# Designing a minibinder against D-glycero-alpha-D-manno-heptose-1,7-bisphosphate 7-phosphatase

The surface that the binder covers on D-glycero-alpha-D-manno-heptose-1,7-bisphosphate 7-phosphatase is built from helices and neighbouring loops, with nonpolar side chains set among polar and charged ones. A helical minibinder of 77 residues lies across it.

Target sequence: MKTKALFLDRDGVINIDKKYVYKIEDFEFCDGIFELCRYFLARNYLLFIATNQSGIARGYYKESDFFKLCDYMLKEFAKQDIKIDKIYHCPHLEGCECRKPKAGMLLKAKDEFDLDMKNSIFIGDNLSDMQAGLNADIGTLILVNEEKKEGDFFRQFKNLKEILNFFKEKDI

Starting binder: MTPAEREYTKDPENKRVFLAVQQAKAELREILDAGKITEEEFEQYVLMAEDIMSAPRVPERLLRFFRLIINSLKKRQ

Computed backbone of the complex, before any changes:
Amino acid sequence: MKTKALFLDRDGVINIDKKYVYKIEDFEFCDGIFELCRYFLARNYLLFIATNQSGIARGYYKESDFFKLCDYMLKEFAKQDIKIDKIYHCPHLEGCECRKPKAGMLLKAKDEFDLDMKNSIFIGDNLSDMQAGLNADIGTLILVNEEKKEGDFFRQFKNLKEILNFFKEKDI
Amino acid sequence: MTPAEREYTKDPENKRVFLAVQQAKAELREILDAGKITEEEFEQYVLMAEDIMSAPRVPERLLRFFRLIINSLKKRQ
């Protein structure tokens, strides 16, 4: 029996998107993220982060800056009794298979953890996340964005609390 | 055309998808020039449009999706 996953974008989903966030002092958790993660952990989902980090290729920060921020983020999740199973990142601008809307990060997680993508979830804040999820055959795609976006293959909510309420009403 | 694009367009259905993607990119350029999106947004939308040609199953769904995006961007102030 294959395992279900919750995939999360980082910027705009886990942390407030301030553009090219790489410093701990700039990292601010989005309201409701801990409750959302605990909800799915209680239901035996694995948790993954799939994040484009083009600031590395642009020269704005280094891989080491990104990993220091990851260590901080994971420690804060651990204080909340949340285990992130793996973080996937794309440091590129082009010439790769990992930068969303490409599915490379999601498919890598699928293969490494033998995941049931059809019964898995991806939450992102950008249309490129929705397209990446579609390319990876993820069955439930959710856009968190206050600006209404058009598309027939994802659901949209303006914040994480509304997402959590949706899943609670589905009794999932 | 690049050698990869030339190879892709040998199939007539692929050629139709390629031409639709090129049209979308041209419209995105017009939207950028009108100041309705940033350079970073343009860059991202171009990557999304080009990804349609790599779609394994349903380019038509992504083409329709992209048409909705373009129409929405044209309405911006």
């Amino acid at each position: 029996m294959k395992t279900k996953a919750l995939f999360l974008d980082r910027d705009g989903v886990i942390n407030i998107d301030k553009k090219y966030v790489y410093k701990i002092e700039d990292f601010e958790f989005c309201d409701g993220i801990f409750e959302l993660c605990r909800y799915f952990l209680a239901r035996n989902y694995l948790l993954f982060i799939a994040t484009n980090q083009s600031g590395i290729a642009r020269g704005y920060y280094k891989e080491s800056d990104f990993f220091k921020l990851c260590d901080y983020m994971l420690k804060e999740f651990a204080k909340q009794d949340i285990k992130i199973d793996k973080i996937y990142h794309c440091p590129h601008l082009e010439g790769c298979e990992c930068r969303k809307p490409k599915a490379g990060m999601l498919l890598k997680a699928k293969d490494e953890f033998d995941l049931d993508m059809k019964n898995s979830i991806f939450i992102g804040d950008n249309l490129s996340d929705m397209q990446a999820g579609l390319n990876a055959d993820i069955g439930t795609l959710i856009l968190v964005n206050e600006e209404k976006k058009e598309g027939d293959f994802f659901r949209q909510f303006k914040n994480l609390k509304e997402i959590l309420n949706f899943f609670k009403e589905k009794d999932i | 055309m690049t050698p990869a694009e030339r190879e892709y367009t040998k199939d007539p259905e692929n050629k139709r998808v390629f031409l639709a993607v090129q049209q979308a990119k041209a419209e995105l350029r017009e939207i950028l020039d009108a100041g309705k999106i940033t350079e970073e947004e343009f860059e991202q939308y171009v990557l999304m449009a080009e990804d349609i040609m790599s779609a394994p199953r349903v380019p038509e769904r992504l083409l329709r999706f992209f048409r909705l995006i373009i129409n929405s961007l044209k309405k911006r102030q």

All structures, and the effect of every sequence change, are computed rather than measured. Each variant is built on the baseline, the best design so far, and compared with it.

## Variant 1: R61P/I69V

When R61P/I69V is introduced into the starting design, predicted binding declines sharply. Binder R61, in helix 4, forms a salt bridge with target D152, whereas proline makes no steady contact. V69 still rests against target L127, as the isoleucine does. Elsewhere, binder Q44 loses its hydrogen bond to target S128, and binder F65 leaves target F154 and picks up E150.

Proline lacks a backbone NH and may distort the helix, but the smaller valine could also contribute.

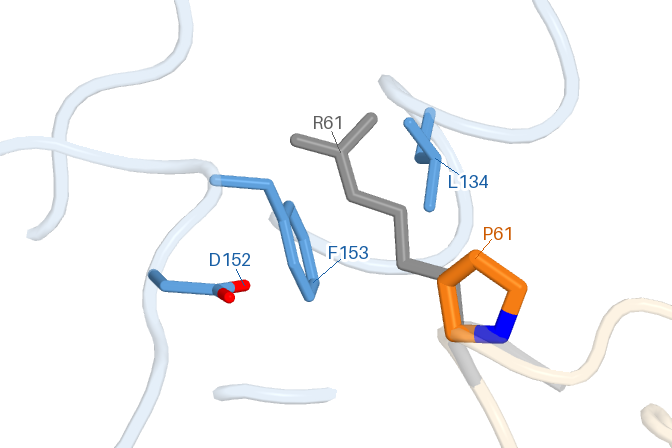
Binder mutation R61P near target L134, D152 and F153, with the old side chain gray, the new one orange and target residues blue. In every panel, a dashed line is a polar contact in that particular model; the discussion ignores those that don't recur across predictions.

## Variant 2: E5D/D51N

The expected consequence of E5D/D51N is preserved binding. Binder position 5, in helix 1, has no lasting contact with the target in either form. In helix 3, N51 does what D51 does, lying against target P101 and hydrogen-bonding to Q131 and N135. These neutral amide partners apparently do not require a charged side chain. The baseline is unchanged.

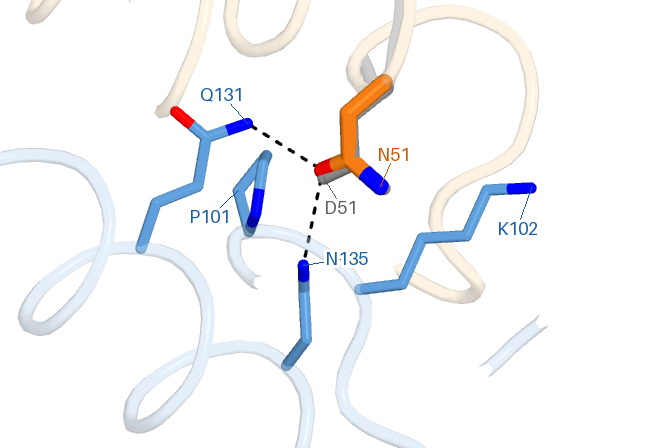
Binder mutation D51N beside target P101, K102, Q131 and N135.

## Variant 3: E40R/L62F

Assessed by prediction, E40R/L62F proves strongly detrimental. In the baseline, binder E40 in helix 3 hydrogen-bonds to target Y20, and binder L62 in helix 4 sits against target Q131 and L134. The variant cannot be placed on the target with confidence, so its contacts are unknown. Charge reversal near target K19 and crowding by the aromatic ring are both plausible causes.

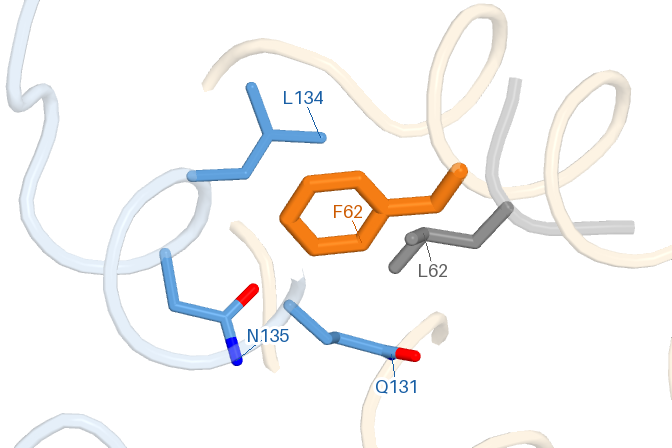
Binder mutation L62F with target Q131, L134 and N135.

## Variant 4: M48H/R61N

Introducing M48H/R61N is predicted to lower binding greatly, and no reliable complex emerges. Binder M48, in helix 3, normally nestles among target P101, L127, S128 and Q131, with a backbone hydrogen bond to Q131. A rigid, polar histidine may fit poorly where flexible methionine lies. Asparagine also cannot reproduce the salt bridge from binder R61 to target D152, so the blame cannot be assigned to one site.

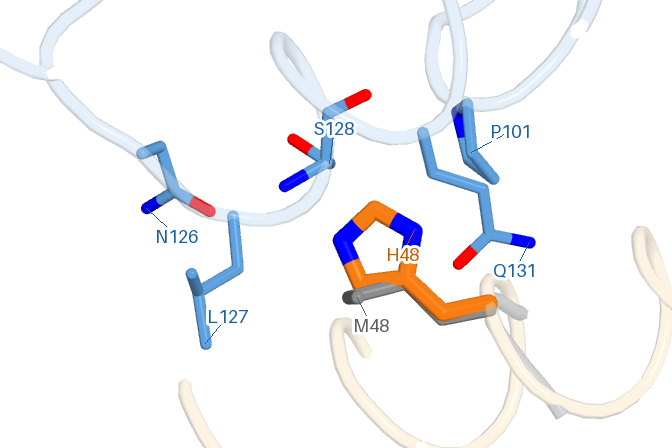
Binder mutation M48H, laid onto the earlier design's pose, among target P101, N126, L127, S128 and Q131.

## Variant 5: E43T/F65M

The computed binding outcome for E43T/F65M, relative to the baseline, is a large loss. Binder E43, in helix 3, pairs with target R58, while binder F65, in helix 4, lies on target L127, G151, F153 and F154. Threonine removes the charge and methionine removes the flat ring. Either could matter, and the variant's placement is too uncertain to show which.

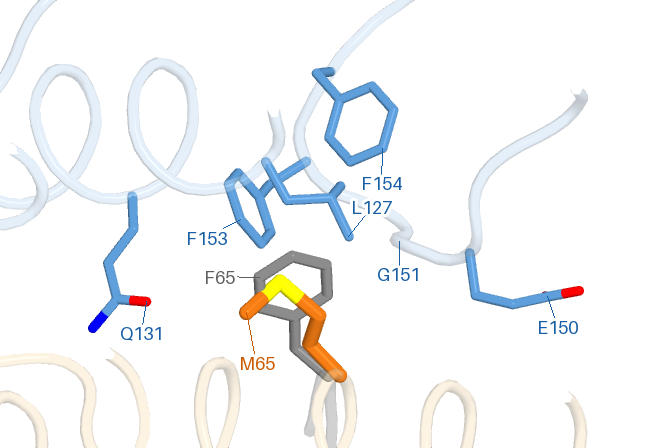
Binder mutation F65M near target L127, E150, G151, F153 and F154.

## Variant 6: D51G/L62S

When D51G/L62S enters the baseline, modelled binding falls steeply, again without a dependable pose. Glycine removes the side chain that hydrogen-bonds to target Q131 and N135, and it tends to destabilize helices. Serine offers little of the nonpolar surface that binder L62 presents to target Q131 and L134. Together they probably strip support from the same target helix.

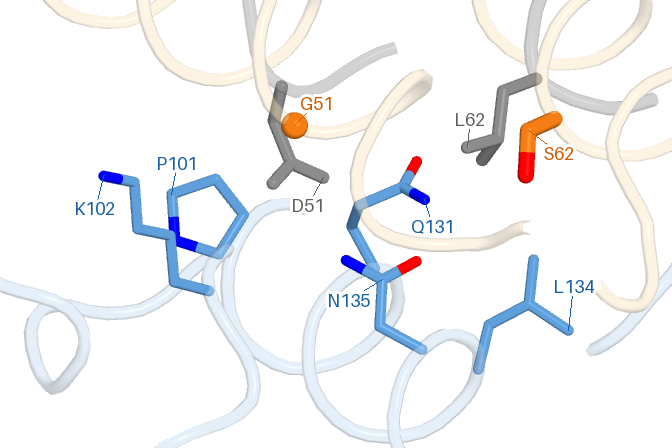
Binder mutations D51G and L62S with target P101, K102, Q131, L134 and N135.

## Variant 7: Q44E/D51N

The predicted consequence of Q44E/D51N is strengthened binding. Binder Q44, in helix 3, hydrogen-bonds to target N126 and S128 and rests on S128. Glutamate gives up the bond to N126, keeps the S128 interactions and adds a salt bridge to target R99. Binder N51 retains the contacts of the aspartate.

Because D51N makes little difference in variant 2, Q44E is the likelier source of the gain: it supplies a complementary charge without changing side-chain length. Both mutations are carried into the new baseline.

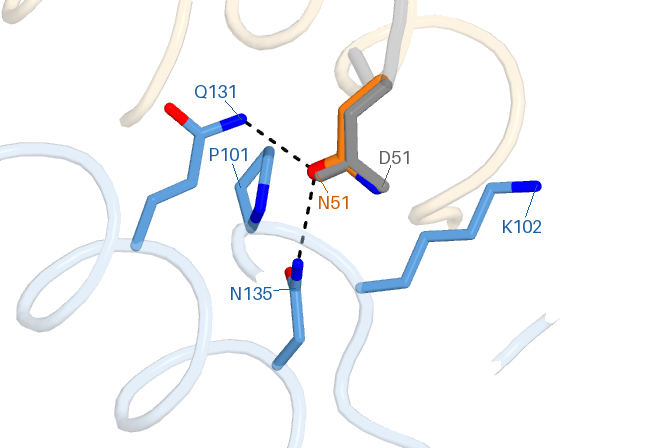
Binder mutation D51N alongside target P101, K102, Q131 and N135.

## Variant 8: E40D/P59R

For E40D/P59R, the computed verdict is beneficial. In the baseline, binder E40 forms a salt bridge with target K19 and a hydrogen bond with Y20, whereas the shorter D40 only grazes K19. Binder position 59, in helix 4, makes no steady contact as proline or arginine. Nearby, binder R61 settles against target L134, and binder R64 loses its salt bridge to target D152.

These contacts do not readily explain the improvement, and neither mutation can be credited alone. Both join the baseline.

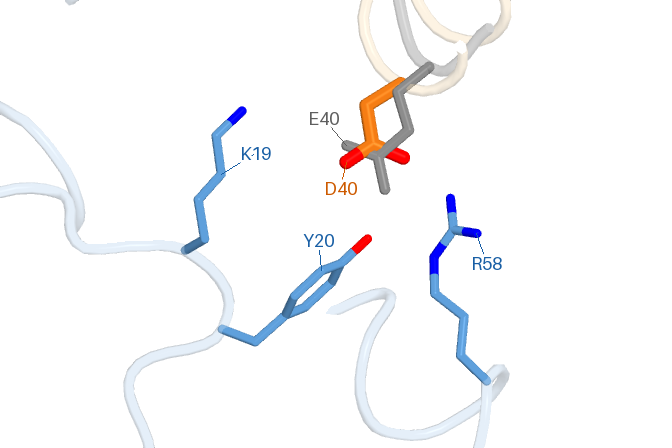
Binder mutation E40D near target K19, Y20 and R58.

## Variant 9: E44D/V58A

Introducing E44D/V58A is expected to lower binding. Binder D44 keeps the salt bridge to target R99 but loses its packing and hydrogen bond with S128, suggesting that reach matters as well as charge. In the binder loop, A58 still touches target L134, with less bulk than valine.

Binder R57 loses its hydrogen bond to the backbone of target L134, and binder R61 no longer leans on that residue. New contacts from binder L62 and F65 to target F153 and E150, respectively, evidently do not compensate. The baseline stands.

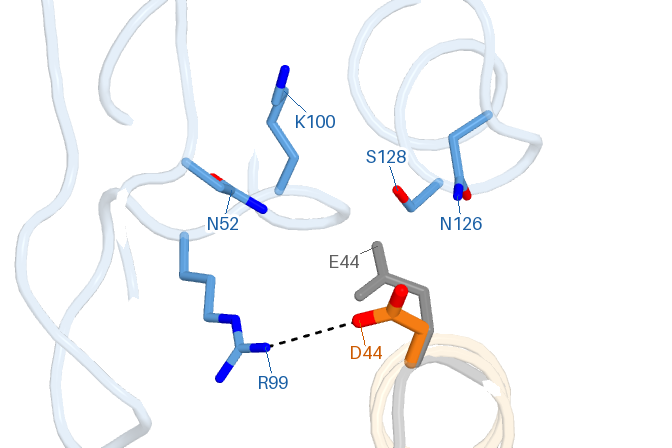
Binder mutation E44D with target N52, R99, K100, N126 and S128.

## Variant 10: P3E/A55T

Against the baseline, the predicted outcome for P3E/A55T is a wash. Binder position 3, in helix 1, stays clear of the target, and loop position 55 only brushes target N135 as either alanine or threonine. With so little contact to alter, the result is unsurprising, and neither mutation is kept.

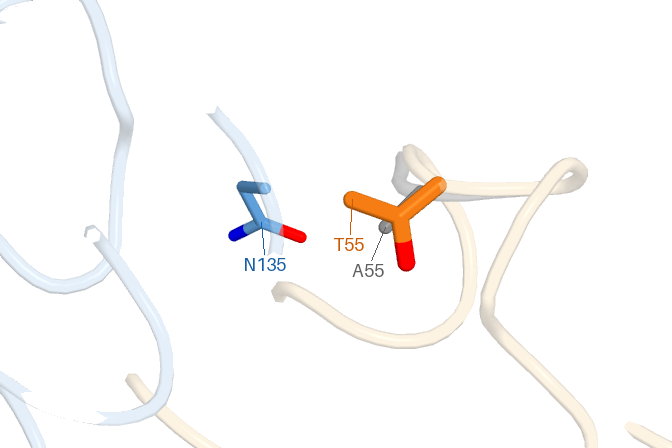
Binder mutation A55T next to target N135.

## Variant 11: A55T/L68A

When A55T/L68A is introduced, predicted binding holds steady. Binder T55 now sits more fully against target N135, and A68, in helix 4, touches target E150 as the leucine does. Binder L62 gains contact with target F153, and binder F65 with target E150. Since A55T also appears in a neutral pair in variant 10, the bulk of L68 seems dispensable. The baseline is retained.

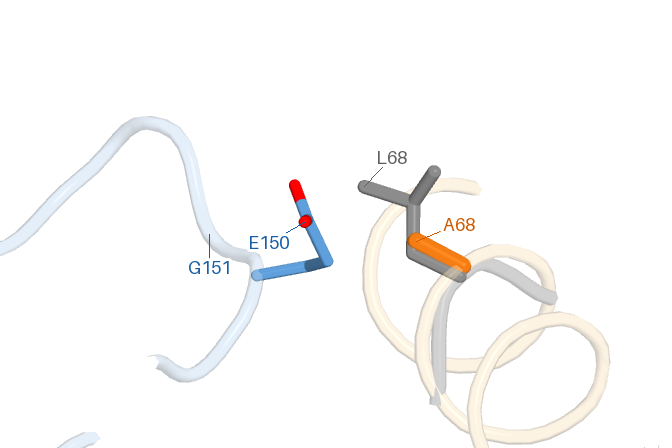
Binder mutation L68A beside target E150 and G151.

## Variant 12: E5D/F18Y

The modelled consequence of E5D/F18Y is essentially unchanged binding. Binder positions 5 and 18, in helices 1 and 2, make no steady target contact before or after. Both substitutions are conservative, shortening an acid and adding a ring hydroxyl, and neither is adopted.

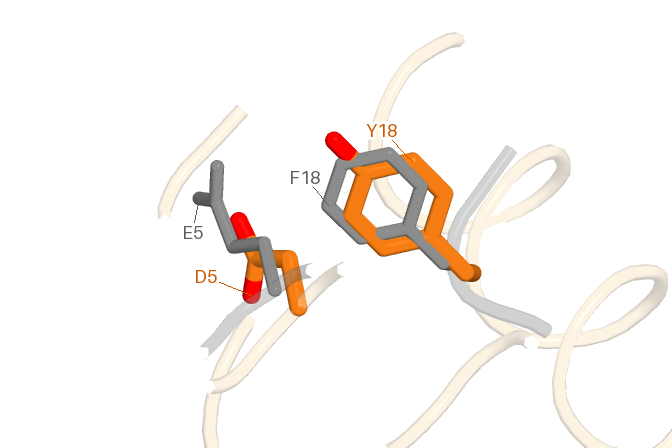
Binder mutations E5D and F18Y, with no target residue close enough to be drawn.

## Variant 13: I37M/N71D

For I37M/N71D, the predicted verdict is inconsequential. Binder position 37 lies in a loop and position 71 in helix 4, and neither engages the target in either form. Even the added negative charge finds no partner, and the baseline stays as it is.

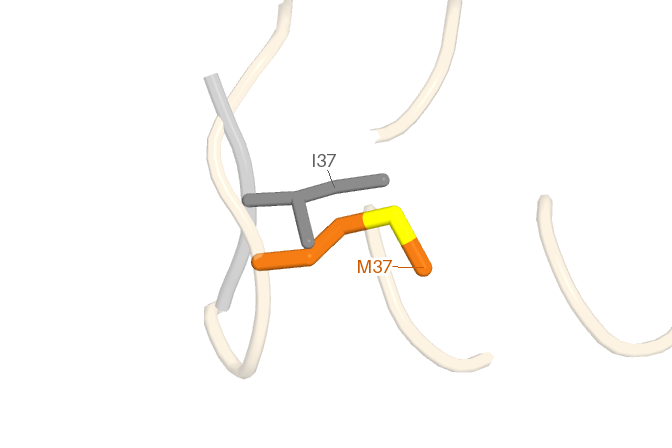
Binder mutation I37M, with no target residue near enough to be shown.

## Variant 14: M48L/N51T

Introducing M48L/N51T is predicted to lower binding severely. Binder L48 touches the same target residues as methionine. Binder T51 remains on target P101 but no longer hydrogen-bonds to Q131 or N135. The interface also shifts: binder E44 trades target S128 for N126, and binder F65 loses target F154, while binder L47 and L62 pick up target P101 and F153, respectively.

The lost hydrogen bonds at position 51 are an attractive explanation, since aspartate and asparagine both supply them. However, branched leucine may fit worse than methionine despite having the same neighbours.

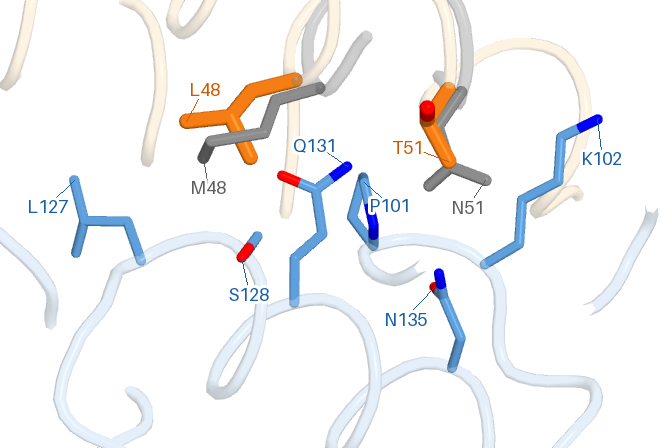
Binder mutations M48L and N51T among target P101, K102, L127, S128, Q131 and N135.

## Variant 15: P3E/L47E

The computed outcome for P3E/L47E is about level with the baseline. Binder position 3 again makes no lasting contact. In helix 3, binder L47 lies along target R99; glutamate keeps that packing, extends it to P101 and adds a salt bridge to R99. Binder E44 also gains a hydrogen bond to target N126.

Extra contacts need not mean a better design. Target R99 already pairs with binder E44, so another acid may add little. The mutations are not carried forward.

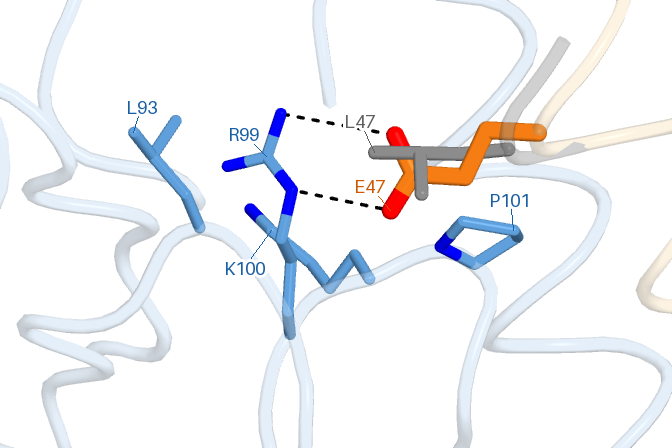
Binder mutation L47E near target L93, R99, K100 and P101.

## Variant 16: R61Y/L68V

When R61Y/L68V is introduced into the baseline, predicted binding declines. By this stage binder R61 lies against target L134 and F153. Tyrosine keeps those contacts and adds a hydrogen bond to D152, while binder V68 still touches target E150. Binder E44 gains contact with target N126 and the S128 backbone, but binder F65 loses target F154.

That loss also accompanies the declines in variants 1 and 14, hinting that the seating of F65 matters. Either the tyrosine ring or valine, a poor helix former, could disturb it.

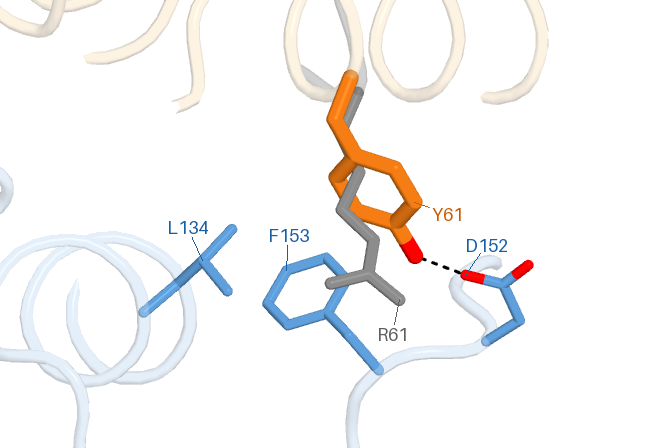
Binder mutation R61Y with target L134, D152 and F153.

## Variant 17: E44W/R57M

The expected consequence of E44W/R57M is weakened binding. Binder W44 lies against target R99 and S128 but forms neither the salt bridge nor the hydrogen bond of glutamate. In the binder loop, R57 packs and pairs with target D137 and hydrogen-bonds to the backbone of L134 and N135; methionine holds none of these contacts. Binder L47 also leaves target R99, while binder F65 gains target E150. Nonpolar bulk seems a poor substitute for these polar interactions, although the two sites cannot be weighed separately.

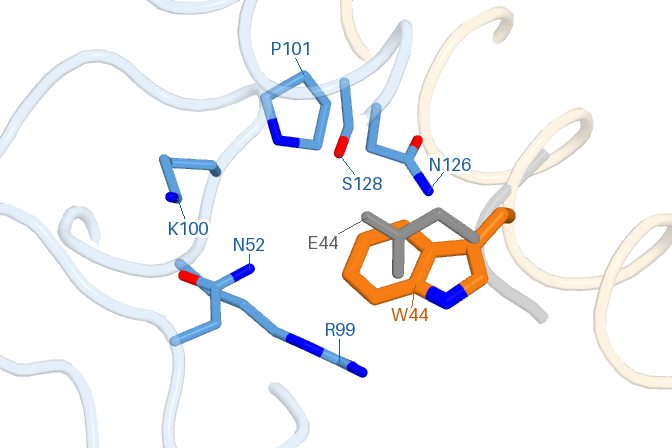
Binder mutation E44W among target N52, R99, K100, P101, N126 and S128.

## Variant 18: M48F/F65H

For M48F/F65H, the computed verdict is strongly detrimental, with no trustworthy placement on the target. Phenylalanine may be too bulky for the space that binder M48 fills between target P101, L127, S128 and Q131. Histidine keeps a ring at binder position 65 but brings polarity to the patch formed by target L127, G151, F153 and F154. Either change, or both, could be responsible.

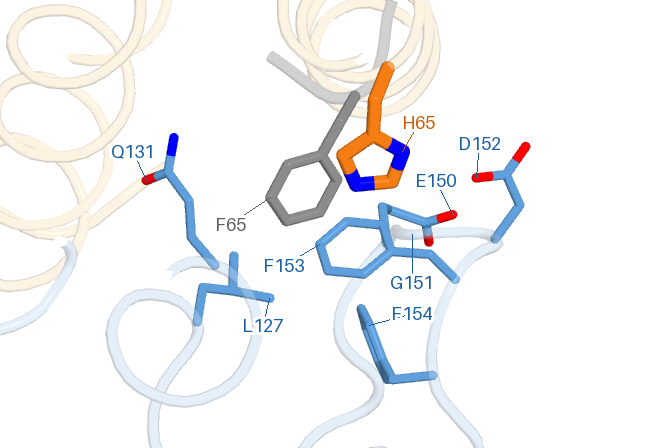
Binder mutation F65H near target L127, Q131, E150, G151, D152, F153 and F154.

## The final design

The best design overall is variant 8, which carries E40D/Q44E/D51N/P59R. It is predicted to bind better than the starting design, and its interface is modelled with confidence.

Final binder: MTPAEREYTKDPENKRVFLAVQQAKAELREILDAGKITEDEFEEYVLMAENIMSAPRVRERLLRFFRLIINSLKKRQ

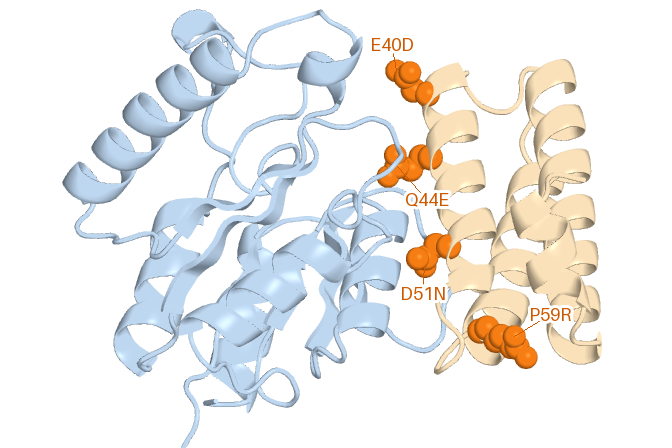
The whole final complex, with the target pale blue, the binder pale orange and the side chains that differ from the start as orange spheres.

## What this target wants from a binder

The predictions favor a nonpolar centre supplied by binder helices 3 and 4: flexible M48 between target P101 and L127, aromatic F65 against target L127, F153 and F154, and aliphatic L62 on target Q131 and L134. Every variant altering one of these fares far worse, although always with a second mutation present.

Around this centre, they favor polar side chains of the right reach. Glutamate at binder position 44 spans target R99 and S128, and asparagine or aspartate at position 51 hydrogen-bonds to target Q131 and N135. Binder E43 and R57, paired with target R58 and D137, also appear worth keeping, as does binder R61 against target L134 and F153. Binder D40 and R59 are favored as a pair, for reasons the contacts leave unclear.

Binder positions 3, 5, 18, 37, 47, 55 and 71 tolerate the substitutions tried, and position 68 accepts alanine. The predictions argue against reshaping the nonpolar centre, placing proline at position 61, or giving up the polar interactions at positions 44, 51 and 57.